Engineer: The target is a type III secretion system chaperone from Pseudomonas chlororaphis, possibly one domain of it. Such chaperones help bacteria handle proteins destined for secretion. The binder is an antibody Fv, and numbering runs sequentially along each chain.
Target sequence: MSITHSVLRQLSSQSGLPGLAFDDSGLCQLRVDDLKLALYDNHALNCLTLLCELPTLPAHAPDPSTHARLALTYQFKALHEDMPIIGLNSPSNTLVAMQHLPLTQLSIERLSQAIGALIDWSNNWESELAALESASDAPRPHSYV
Starting Fv, VH then VL: VH: DVQLQESGPSLVKPSQTLSLTCSVTGDSIYIKRWSWIRKFPGNRLEYMGYVFLGGDTYYNPSLKSRISITRDTSKNQYYLDLNSVTTEDTATYYCANLRRAYWGQGTLVTVSA VL: DIVLTQSPATLSVTPGNSVSLSCRASQSIGHNLHWYQQKSHESPRLLIKYVIYLESGIPSRFSGSGSGTDFTLSINSVETEDFGMYFCQQSLSYPYTFGGGTKLEIK

Co-folded model of the target and the binder:
């Protein structure tokens, strides 16, 4: 049994979610509250990759290009910090935070800390979106039909 | 639907350990931070701490080493233990998931001789 | 700890009138400010998250504004169901903290 499968089995036990397994694509999907997370058995990088869709706001959410500019601006702070990588998943038009966990450092404790950190990132993202909308004071110019 | 319900004794003597259980029901038990919050007489709310996956916890420094928060996934429950209580620990205790804004109904615990 | 100061402590209003409730933080918390309602013998109910985002099922007469250290909850045309306690809560850093509350009561 690989280290990634072993850690996934420990996660299943500790979370109370029986039967967590990687699918044929090497993905294991999770829900944490309202967040969509996934674990990816990343053979190309010899790591376990943790993925999290960044939340979008319910009503009045800005278009994705606005969110992308915020994400790129925020990501530049990673020059000096170990932060998740933010990418755009084009098919779903969603921003995704990604964290690689090297197999040499992988444990259930490390994974638990990484999941917690990624949840905190999604909270920070939500706060930044609110700040962006509050600074506008007025509805953004846009064409909806 | 996820529902939270606190249970435990309503009266505890000074210097004893206050022990509460939060029972979680519903079909959405996932990886979550499970918190305890208390409301003192006079409407002051205090965040006590959380338990998370892998035994990761946070405790309010105001409670120092008196507090322990644990969970049992097989019973779908998590627990508060507060050691060496005094009358100042008299409060209504809530279990909560703050991200989802789920709160229990609260249970009043009175600490008196 | 980040201290949240709510004012006024009590606000008496005739139904149909509008009110504003204040929350001030001891340091900048950005937009990490949330509003709760608590009626007698009930648990807290989230109204607004991150200053401006109305929770699902909350009437549109509720709104929030502010940033940094000064925040306001507004209720347009107060209804009888709105009476109760209102708390602000910060989520910038642990321990999370709550304001002392504002009691909204019928005049």
């Amino acid at each position: 049994m690989s280290i990634t499968h072993s850690v996934l089995r420990q996660l299943s036990s500790q979370s109370g979610l029986p039967g967590l397994a990687f699918d044929d694509s090497g993905l294991c999907q999770l829900r944490v509250d309202d967040l969509k997370l996934a674990l990816y058995d990343n053979h190309a990088l010899n790591c376990l990759t943790l993925l999290c869709e960044l939340p979008t706001l319910p009503a009045h959410a800005p278009d994705p290009s606005t969110h992308a500019r915020l994400a790129l601006t925020y990501q530049f702070k990673a020059l000096h910090e170990d932060m998740p990588i933010i990418g755009l998943n084009s098919p779903s038009n969603t921003l995704v935070a990604m964290q690689h966990l090297p197999l040499t450092q992988l444990s259930i404790e490390r994974l638990s800390q990484a999941i917690g950190a990624l949840i905190d990132w999604s909270n920070n993202w939500e706060s930044e979106l609110a700040a962006l909308e509050s600074a506008s004071d007025a509805p953004r110019p846009h064409s909806y039909v | 639907d996820v529902q939270l319900q606190e249970s435990g004794p309503s009266l505890v003597k000074p210097s004893q350990t206050l022990s509460l259980t939060c029972s979680v029901t519903g079909d959405s038990i996932y990886i979550k931070r499970w918190s305890w919050i208390r409301k003192f007489p006079g409407n002051r709310l205090e965040y006590m701490g959380y338990v998370f996956l892998g035994g990761d916890t946070y405790y309010n420094p105001s409670l120092k080493s008196r507090i322990s928060i644990t969970r049992d996934t097989s019973k779908n429950q998590y627990y508060l233990d507060l050691n060496s209580v005094t009358t100042e620990d008299t409060a209504t205790y809530y279990c909560a998931n703050l991200r989802r804004a789920y709160w229990g109904q609260g249970t009043l615990v009175t600490v008196s001789a | 700890d980040i201290v949240l100061t709510q004012s006024p402590a009590t606000l008496s209003v005739t139904p149909g009138n509008s009110v504003s409730l204040s929350c001030r933080a001891s340091q900048s918390i950005g937009h990490n400010l949330h509003w709760y309602q608590q009626k007698s013998h009930e648990s807290p109910r989230l109204l607004i998250k991150y200053v401006i985002y109305l929770e699902s099922g909350i009437p549109s007469r509720f709104s929030g504004s502010g940033s940094g250290t000064d925040f306001t909850l507004s209720i347009n045309s107060v209804e009888t169901e709105d009476f109760g306690m209102y708390f602000c809560q910060q989520s910038l850093s642990y321990p999370y903290t709550f304001g002392g509350g504002t009691k909204l009561e019928i005049k």
Where does the Fv sit, and how solid is the evidence?

Analyst: The modelled site combines helical surface (Leu11 to Ser15, and much of Glu109 to Ser134) with a strand around Leu30 to Leu35 and nearby loops. It mixes greasy patches, such as Leu11, Leu17, Ile115, Ile119 and Ala130, with acidic residues, including Asp33, Asp34, Asp120, Glu126 and Glu133. VH covers the first helix, the strand and the middle of the site, while VL covers the stretch from Glu126 to Ser134. Structures and outcomes alike are computed; nothing here has been measured in an assay.

Engineer: Start with VL Tyr53Leu, in CDR-L2. How does that design fare?

Analyst: It is much less likely to bind, by the model, so the starting Fv stays the working design. Tyr53 lies against target Leu57, Ala130 and Glu133, and its side chain hydrogen-bonds to Glu133 and to the backbone of Leu129 and Ala130. For Leu53 the model finds no dependable placement. A likely reason is that leucine is greasy but cannot replace the hydroxyl's hydrogen bonds.

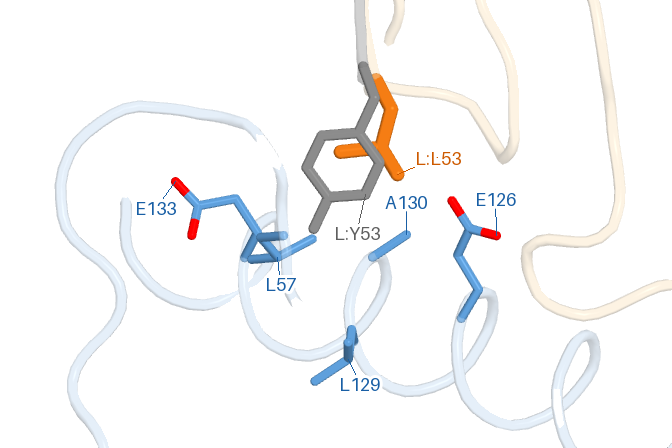
VL Tyr53Leu near target Leu57, Glu126, Leu129, Ala130 and Glu133, with the old side chain gray, the new one orange and the target's residues blue. Throughout, dashed lines are the polar contacts of just the one model drawn; the text goes by what most predictions agree on, which may be fewer bonds.

Engineer: Next, three changes together: VH Tyr30Leu + VL His31Met + VL Tyr50Val, in CDR-H1, CDR-L1 and CDR-L2.

Analyst: This design comes out behind in the prediction, and none of the three is kept. VH Leu30 still touches Leu17 and adds Gly16. VL Met31 stays against Ala130 and Ala131 and gains contact with Ser127, but the histidine's hydrogen bond to Ser134 is gone. VL Val50 keeps Glu126 and loses Ser127. VL Asn32 also drops its hydrogen bond to Ser127. Lost polar contacts may contribute, but the trio cannot be separated.

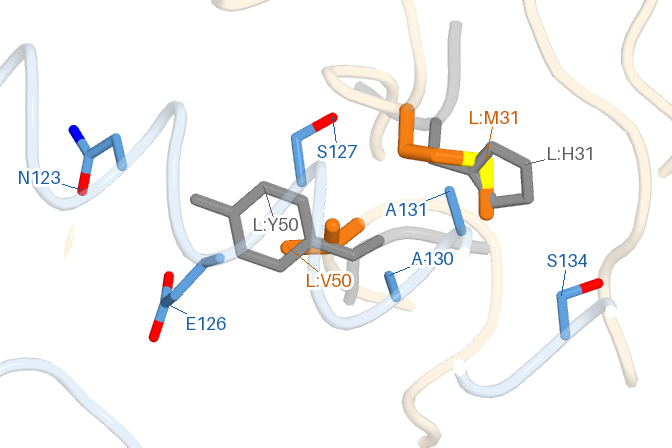
VL His31Met and VL Tyr50Val near target Asn123, Glu126, Ser127, Ala130, Ala131 and Ser134.

Engineer: What about VL Tyr94Arg, in CDR-L3?

Analyst: The change is predicted to be helpful, and Arg94 joins the working design. Tyr94 has no steady contact with the target, whereas Arg94 forms a salt bridge with Asp120. Opposite charges probably explain the gain, since this is the only change made. VH Arg33, which already pairs with Asp120, now also touches Ile119, while VH Phe52 loses Gly116.

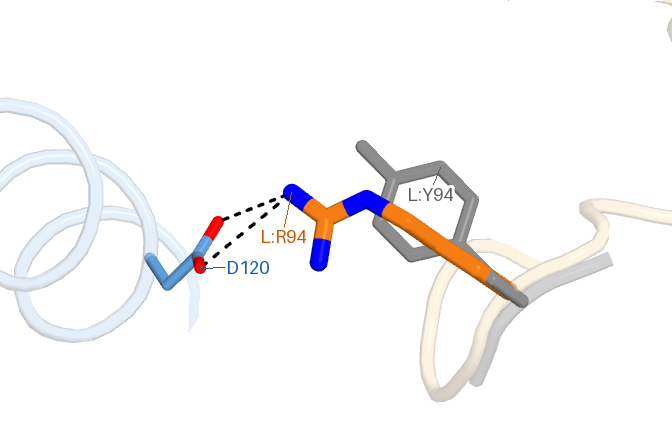
VL Tyr94Arg near target Asp120.

Engineer: On that background, consider VL His31Phe + VL Tyr53Ile.

Analyst: Predicted binding is sharply reduced, and the working design is unchanged. Before the changes, His31 touches Ser127, Ala130 and Ala131 and hydrogen-bonds to Ser134; Tyr53 has its contacts with Leu57, Ala130 and Glu133, plus hydrogen bonds to Glu133 and the Leu129 backbone. Neither new side chain is placed reliably. Both replacements are purely hydrocarbon, so the lost hydrogen bonds may matter, though the pair doesn't show which change costs more.

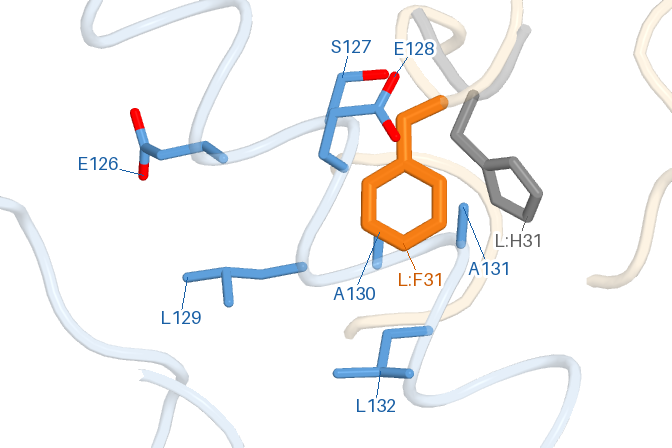
VL His31Phe, laid onto the earlier design's pose, near target Glu126, Ser127, Glu128, Leu129, Ala130, Ala131 and Leu132.

Engineer: And VL Tyr53Met by itself?

Analyst: Less likely to bind, by the model, though the drop is smaller than with Tyr53Leu. Tyr53 stays. Met53 still rests on Ala130 but gives up Leu57, Glu133 and the hydrogen bonds. VL Lys49 picks up a salt bridge with Glu126, which evidently doesn't make up the difference. Methionine is flexible and greasy, so it probably recovers some packing but none of the tyrosine's polar contacts.

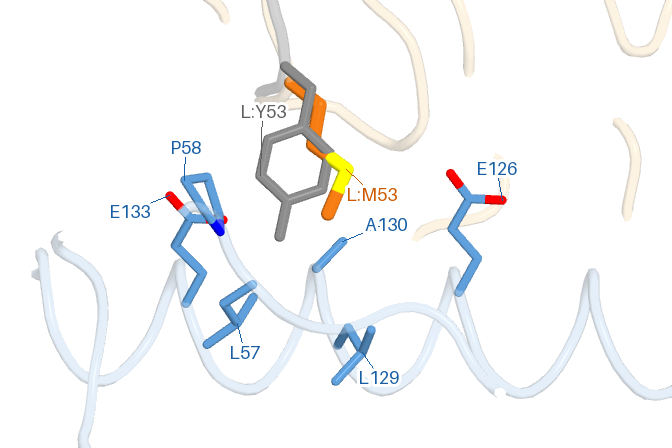
VL Tyr53Met near target Leu57, Pro58, Glu126, Leu129, Ala130 and Glu133.

Engineer: Now two VH changes, Lys32Ser + Gly55Asp, in CDR-H1 and CDR-H2.

Analyst: The pair comes out ahead in the prediction, and both changes are carried forward. Lys32 lies along target Asp33; Ser32 hydrogen-bonds to it instead. Position 55 has only marginal contact either way, near Ser112 and Gln113 as glycine and near Glu109 and Gln113 as aspartate. VH Tyr30 loses a hydrogen bond to the Gly16 backbone. The small, polar serine may suit Asp33, but the two changes were not tried apart.

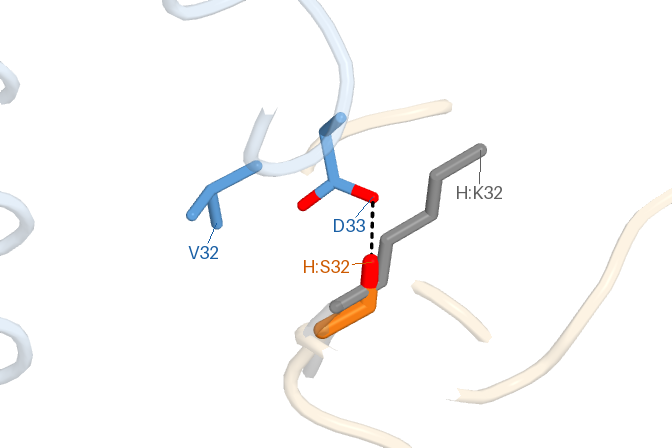
VH Lys32Ser near target Val32 and Asp33.

Engineer: Then VH Ile29Val + VH Asp56Asn + VL Tyr50Asn, in CDR-H1, CDR-H2 and CDR-L2.

Analyst: Predicted binding is improved, and all three enter the working design. VH Val29 now touches Leu17, where Ile29 had no steady contact. VH Asn56 stays at the margin, near Ser112 and Gln113. VL Asn50 actually gives up contacts: Tyr50 hydrogen-bonds to Glu126 and the Asn123 backbone and covers Glu126 and Ser127, and only faint contact remains. Meanwhile, the VH backbone gains hydrogen bonds: Ile31 to the Asp33 backbone, Leu53 to Ser112 and Gly54 to Gln14. Those may outweigh the losses, but no single change can be credited.

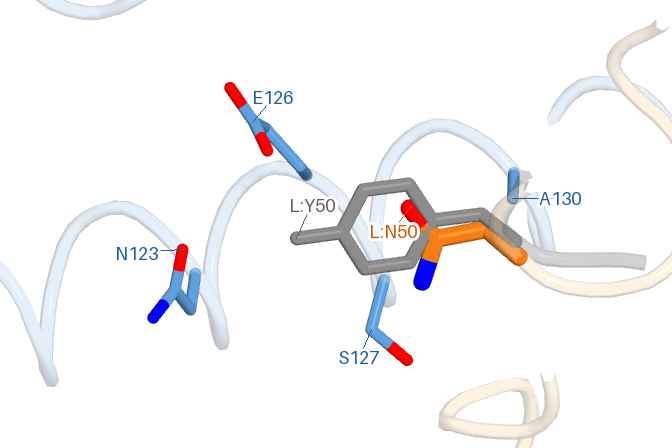
VL Tyr50Asn near target Asn123, Glu126, Ser127 and Ala130.

Engineer: Take VH Phe52Ser, in CDR-H2.

Analyst: The model rates this design far less likely to bind, so Phe52 remains. Its ring sits against Ile115 and Ile119, a greasy patch on the target. Ser52 has no trustworthy placement. Serine is small and polar, so it probably leaves that patch poorly covered.

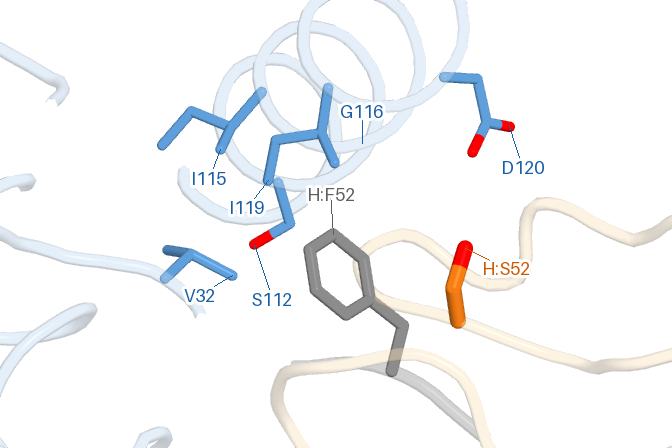
VH Phe52Ser near target Val32, Ser112, Ile115, Gly116, Ile119 and Asp120.

Engineer: And VH Ile31Phe, in CDR-H1?

Analyst: Predicted binding is essentially unchanged, and the working design keeps Ile31. The isoleucine touches Ser15, Leu17 and Val32 and shares a backbone hydrogen bond with Asp33. Phe31 gives up that bond and Val32, but reaches Leu11 and Leu30. VH Tyr30 gains contact with Leu11 and Gln14, while Gly54 and Arg71 lose hydrogen bonds to Gln14. Both side chains are hydrophobic, which may be why this greasy area accepts either.

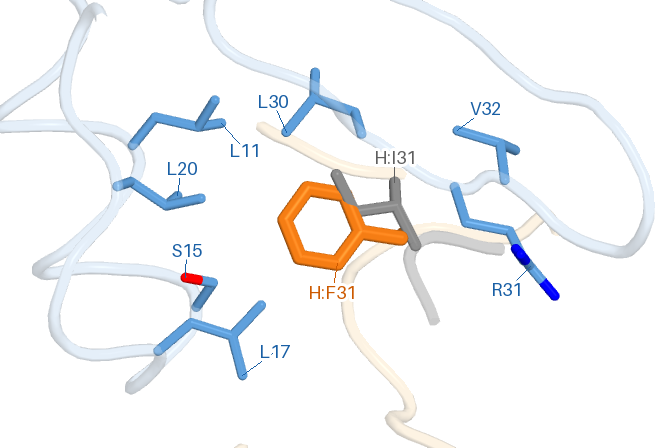
VH Ile31Phe near target Leu11, Ser15, Leu17, Leu20, Leu30, Arg31 and Val32.

Engineer: Next, one change in each CDR2: VH Leu53Thr + VL Tyr53Val.

Analyst: Together they are predicted to be harmless, with no gain to carry forward. VH Thr53 keeps Leu11 and the backbone hydrogen bond to Ser112, and its side chain adds another to Ser112. VL Val53 loses Leu57, Ala130 and Glu133 and touches Pro58 instead. VL His31 also lets go of Ser127. The threonine's extra hydrogen bond may offset some of this, but the contacts don't fully explain why losing Tyr53 costs so little here.

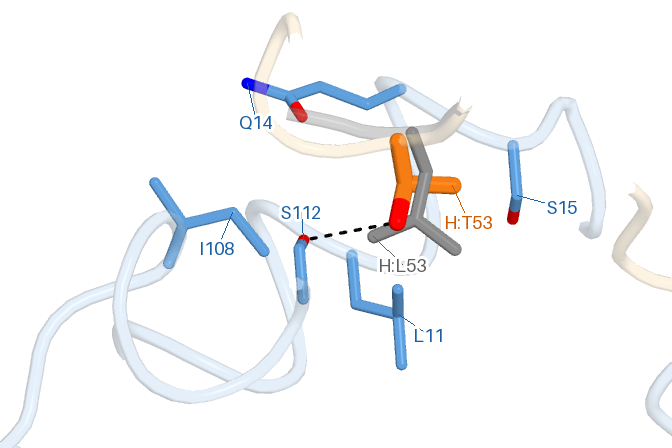
VH Leu53Thr near target Leu11, Gln14, Ser15, Ile108 and Ser112.

Engineer: Three VL changes now: His31Arg + Lys49Asn + Ile52Leu, the middle one in the framework.

Analyst: This design falls behind in the prediction, and the three are dropped. Arg31 keeps only a backbone hydrogen bond to Ser127, losing the histidine's contacts with Ala130 and Ala131 and its hydrogen bond to Ser134. Asn49 is uncharged, which plausibly explains the missing salt bridge with Glu126. Ile52 rests on Ala130 and Glu133, but Leu52 has only a glancing contact with His142. The shares of blame can't be divided.

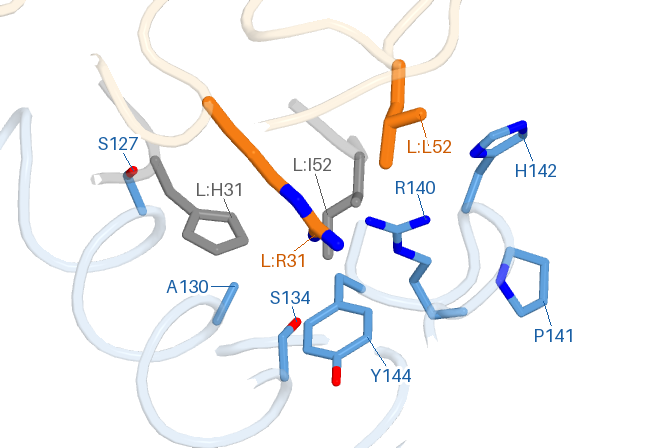
VL His31Arg and VL Ile52Leu near target Ser127, Ala130, Ser134, Arg140, Pro141, His142 and Tyr144.

Engineer: How about VH Gly54Asn, in CDR-H2?

Analyst: No real difference is predicted, so Gly54 stays. Its backbone hydrogen bond to Gln14 survives the change, and the asparagine side chain adds a hydrogen bond to Gln14 plus contact with Ile108. However, neighboring VH Leu53 loses its backbone hydrogen bond to Ser112. The gain and the loss may roughly cancel.

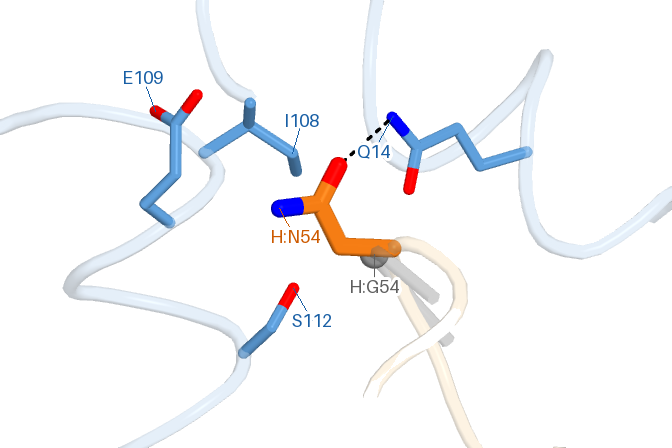
VH Gly54Asn near target Gln14, Ile108, Glu109 and Ser112.

Engineer: Then VH Phe52Asn + VH Asn56Gly + VL Ile52Met.

Analyst: Much less likely to bind, by the model; the working design stands. None of the new side chains has a reliable placement. What is given up is Phe52's cover over Ile115 and Ile119, VL Ile52's contact with Ala130 and Glu133, and a marginal touch from VH Asn56. Polar asparagine is probably a poor match for the two isoleucines, as serine appears to be, though the other changes may add to the loss.

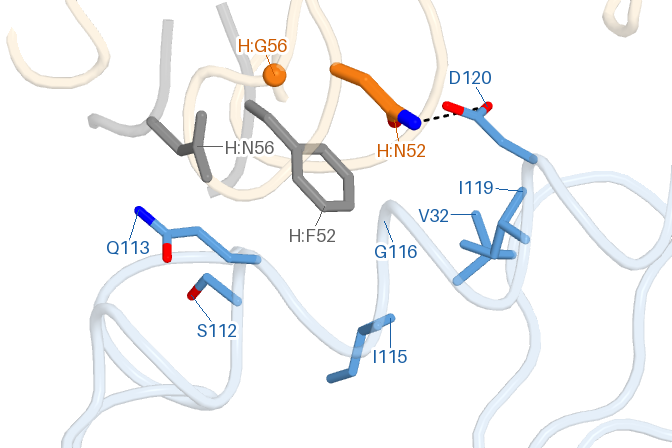
VH Phe52Asn and VH Asn56Gly near target Val32, Ser112, Gln113, Ile115, Gly116, Ile119 and Asp120.

Engineer: Another CDR2 pair: VH Leu53Arg + VL Tyr53His.

Analyst: The pair is predicted to be strongly harmful, and neither change is kept. VH Leu53 sits against Leu11 and Ser112, and VL Tyr53 against Leu57, Ala130 and Glu133, with a hydrogen bond to Glu133. The model places neither replacement with any certainty. Putting a charged arginine beside Leu11 may be unfavorable, but the histidine could be equally to blame.

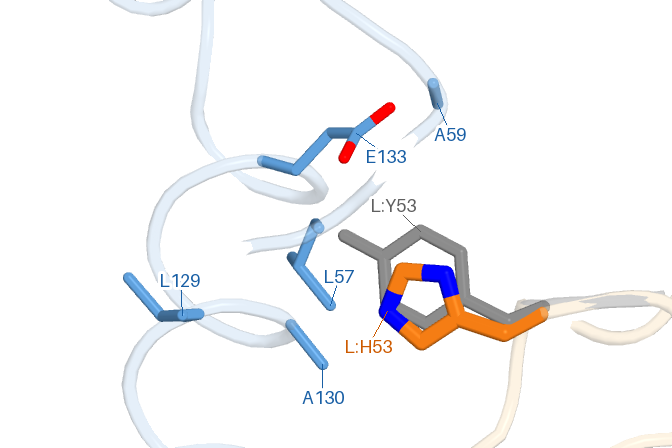
VL Tyr53His, laid onto the earlier design's pose, near target Leu57, Ala59, Leu129, Ala130 and Glu133.

Engineer: VH Tyr30Phe + VH Phe52Ser + VL Arg94Thr?

Analyst: Predicted binding drops steeply, leaving the working design as it is. Tyr30 lies against target Arg31, Phe52 covers Ile115 and Ile119, and Arg94 pairs with Asp120; no dependable contacts replace them. Phe52Ser is severely damaging on its own, so it probably accounts for much of this. Uncharged threonine also cannot form the salt bridge, but its separate cost is unknown.

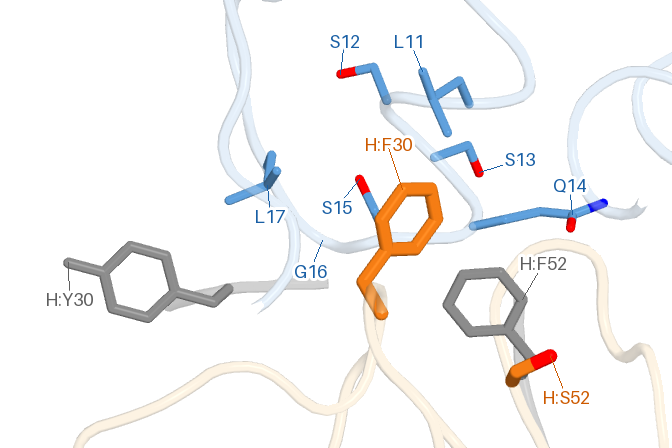
VH Tyr30Phe and VH Phe52Ser, laid onto the earlier design's pose, near target Leu11, Ser12, Ser13, Gln14, Ser15, Gly16 and Leu17.

Engineer: VH Phe52Asn + VL His31Met + VL Tyr53Trp?

Analyst: This one comes out far behind, and nothing is carried over. The contacts of all three original residues are put at risk, including the hydrogen bonds from His31 to Ser134 and from Tyr53 to Glu133, and the model settles on no new ones. Losing Phe52 from the greasy patch is again a plausible cause. Tryptophan keeps an aromatic ring at VL 53, but this combination can't show whether it would work alone.

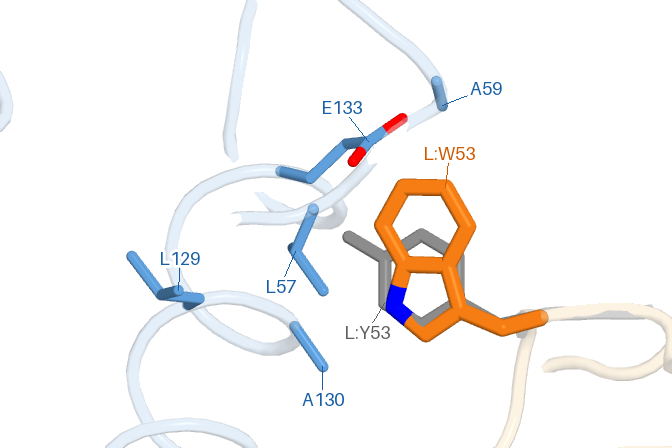
VL Tyr53Trp, laid onto the earlier design's pose, near target Leu57, Ala59, Leu129, Ala130 and Glu133.

Engineer: And VH Phe52Ser + VL Tyr53Lys?

Analyst: Again far less likely to bind, by the model, and the working design holds. Phe52's contacts with Ile115 and Ile119 and Tyr53's with Leu57, Ala130 and Glu133 have no reliable substitute. Phe52Ser probably suffices to explain the fall, so the lysine's own effect stays hidden.

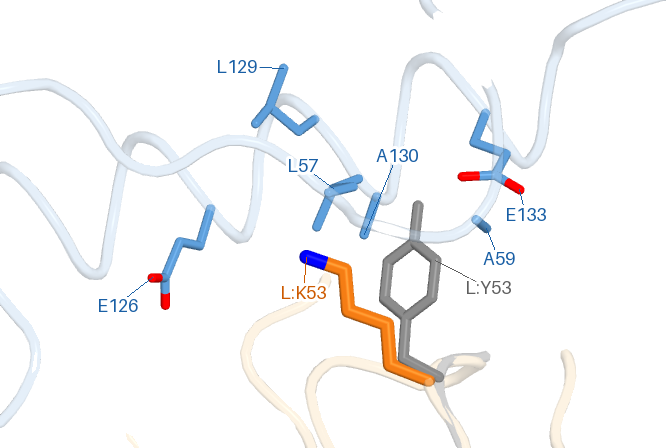
VL Tyr53Lys, laid onto the earlier design's pose, near target Leu57, Ala59, Glu126, Leu129, Ala130 and Glu133.

Engineer: That completes the set. Which design is best overall?

Analyst: The one carrying VL Tyr94Arg, VH Lys32Ser + Gly55Asp, and VH Ile29Val + Asp56Asn with VL Tyr50Asn. By the model, it is far more likely to bind than the starting Fv.
Best design, VH then VL: VH: DVQLQESGPSLVKPSQTLSLTCSVTGDSVYISRWSWIRKFPGNRLEYMGYVFLGDNTYYNPSLKSRISITRDTSKNQYYLDLNSVTTEDTATYYCANLRRAYWGQGTLVTVSA VL: DIVLTQSPATLSVTPGNSVSLSCRASQSIGHNLHWYQQKSHESPRLLIKNVIYLESGIPSRFSGSGSGTDFTLSINSVETEDFGMYFCQQSLSRPYTFGGGTKLEIK

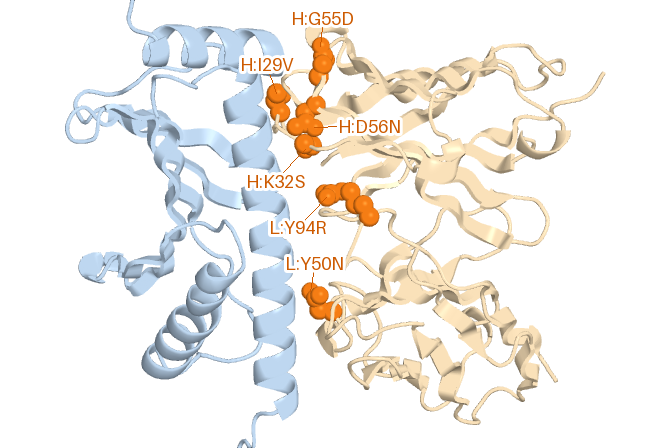
The whole final complex, with the target pale blue, the binder pale orange and the side chains that differ from the start as orange spheres.

Engineer: So what does this target want from a binder?

Analyst: The predictions favor a large hydrophobic side chain at VH 52, over Ile115 and Ile119. Phenylalanine fills that role; serine fails alone, and serine and asparagine fail in company. Other hydrophobic residues there are untested.

At VL 53 they favor tyrosine, which combines packing with hydrogen bonding near Ala130 and Glu133. Leucine and methionine both lose ground alone. Valine passes without a penalty beside VH Leu53Thr, so the preference is strong but not absolute.

Positive charge suits the acidic residues. VL Arg94, facing Asp120, has the clearest support, because it helps as a lone change. VH Arg33 and Arg99 also form salt bridges, with Asp120 and with Asp34 and Glu126, but they were never varied. VL Lys49 pairs with Glu126, and its loss was seen only within a losing trio. Charge isn't the whole story, though: at VH 32, serine facing Asp33 belongs to a winning pair that drops lysine.

Some positions look forgiving. VH 31 takes isoleucine or phenylalanine, and VH 54 takes glycine or asparagine. VH 53 seems to accept leucine or threonine, while arginine appears only in a failed pair. VL His31 is worth keeping for now, since every design that replaces it falls behind, always alongside other changes.

Above all, the predictions advise against putting a small polar residue at VH 52 or giving up the VL Tyr53 hydrogen bonds without compensation elsewhere.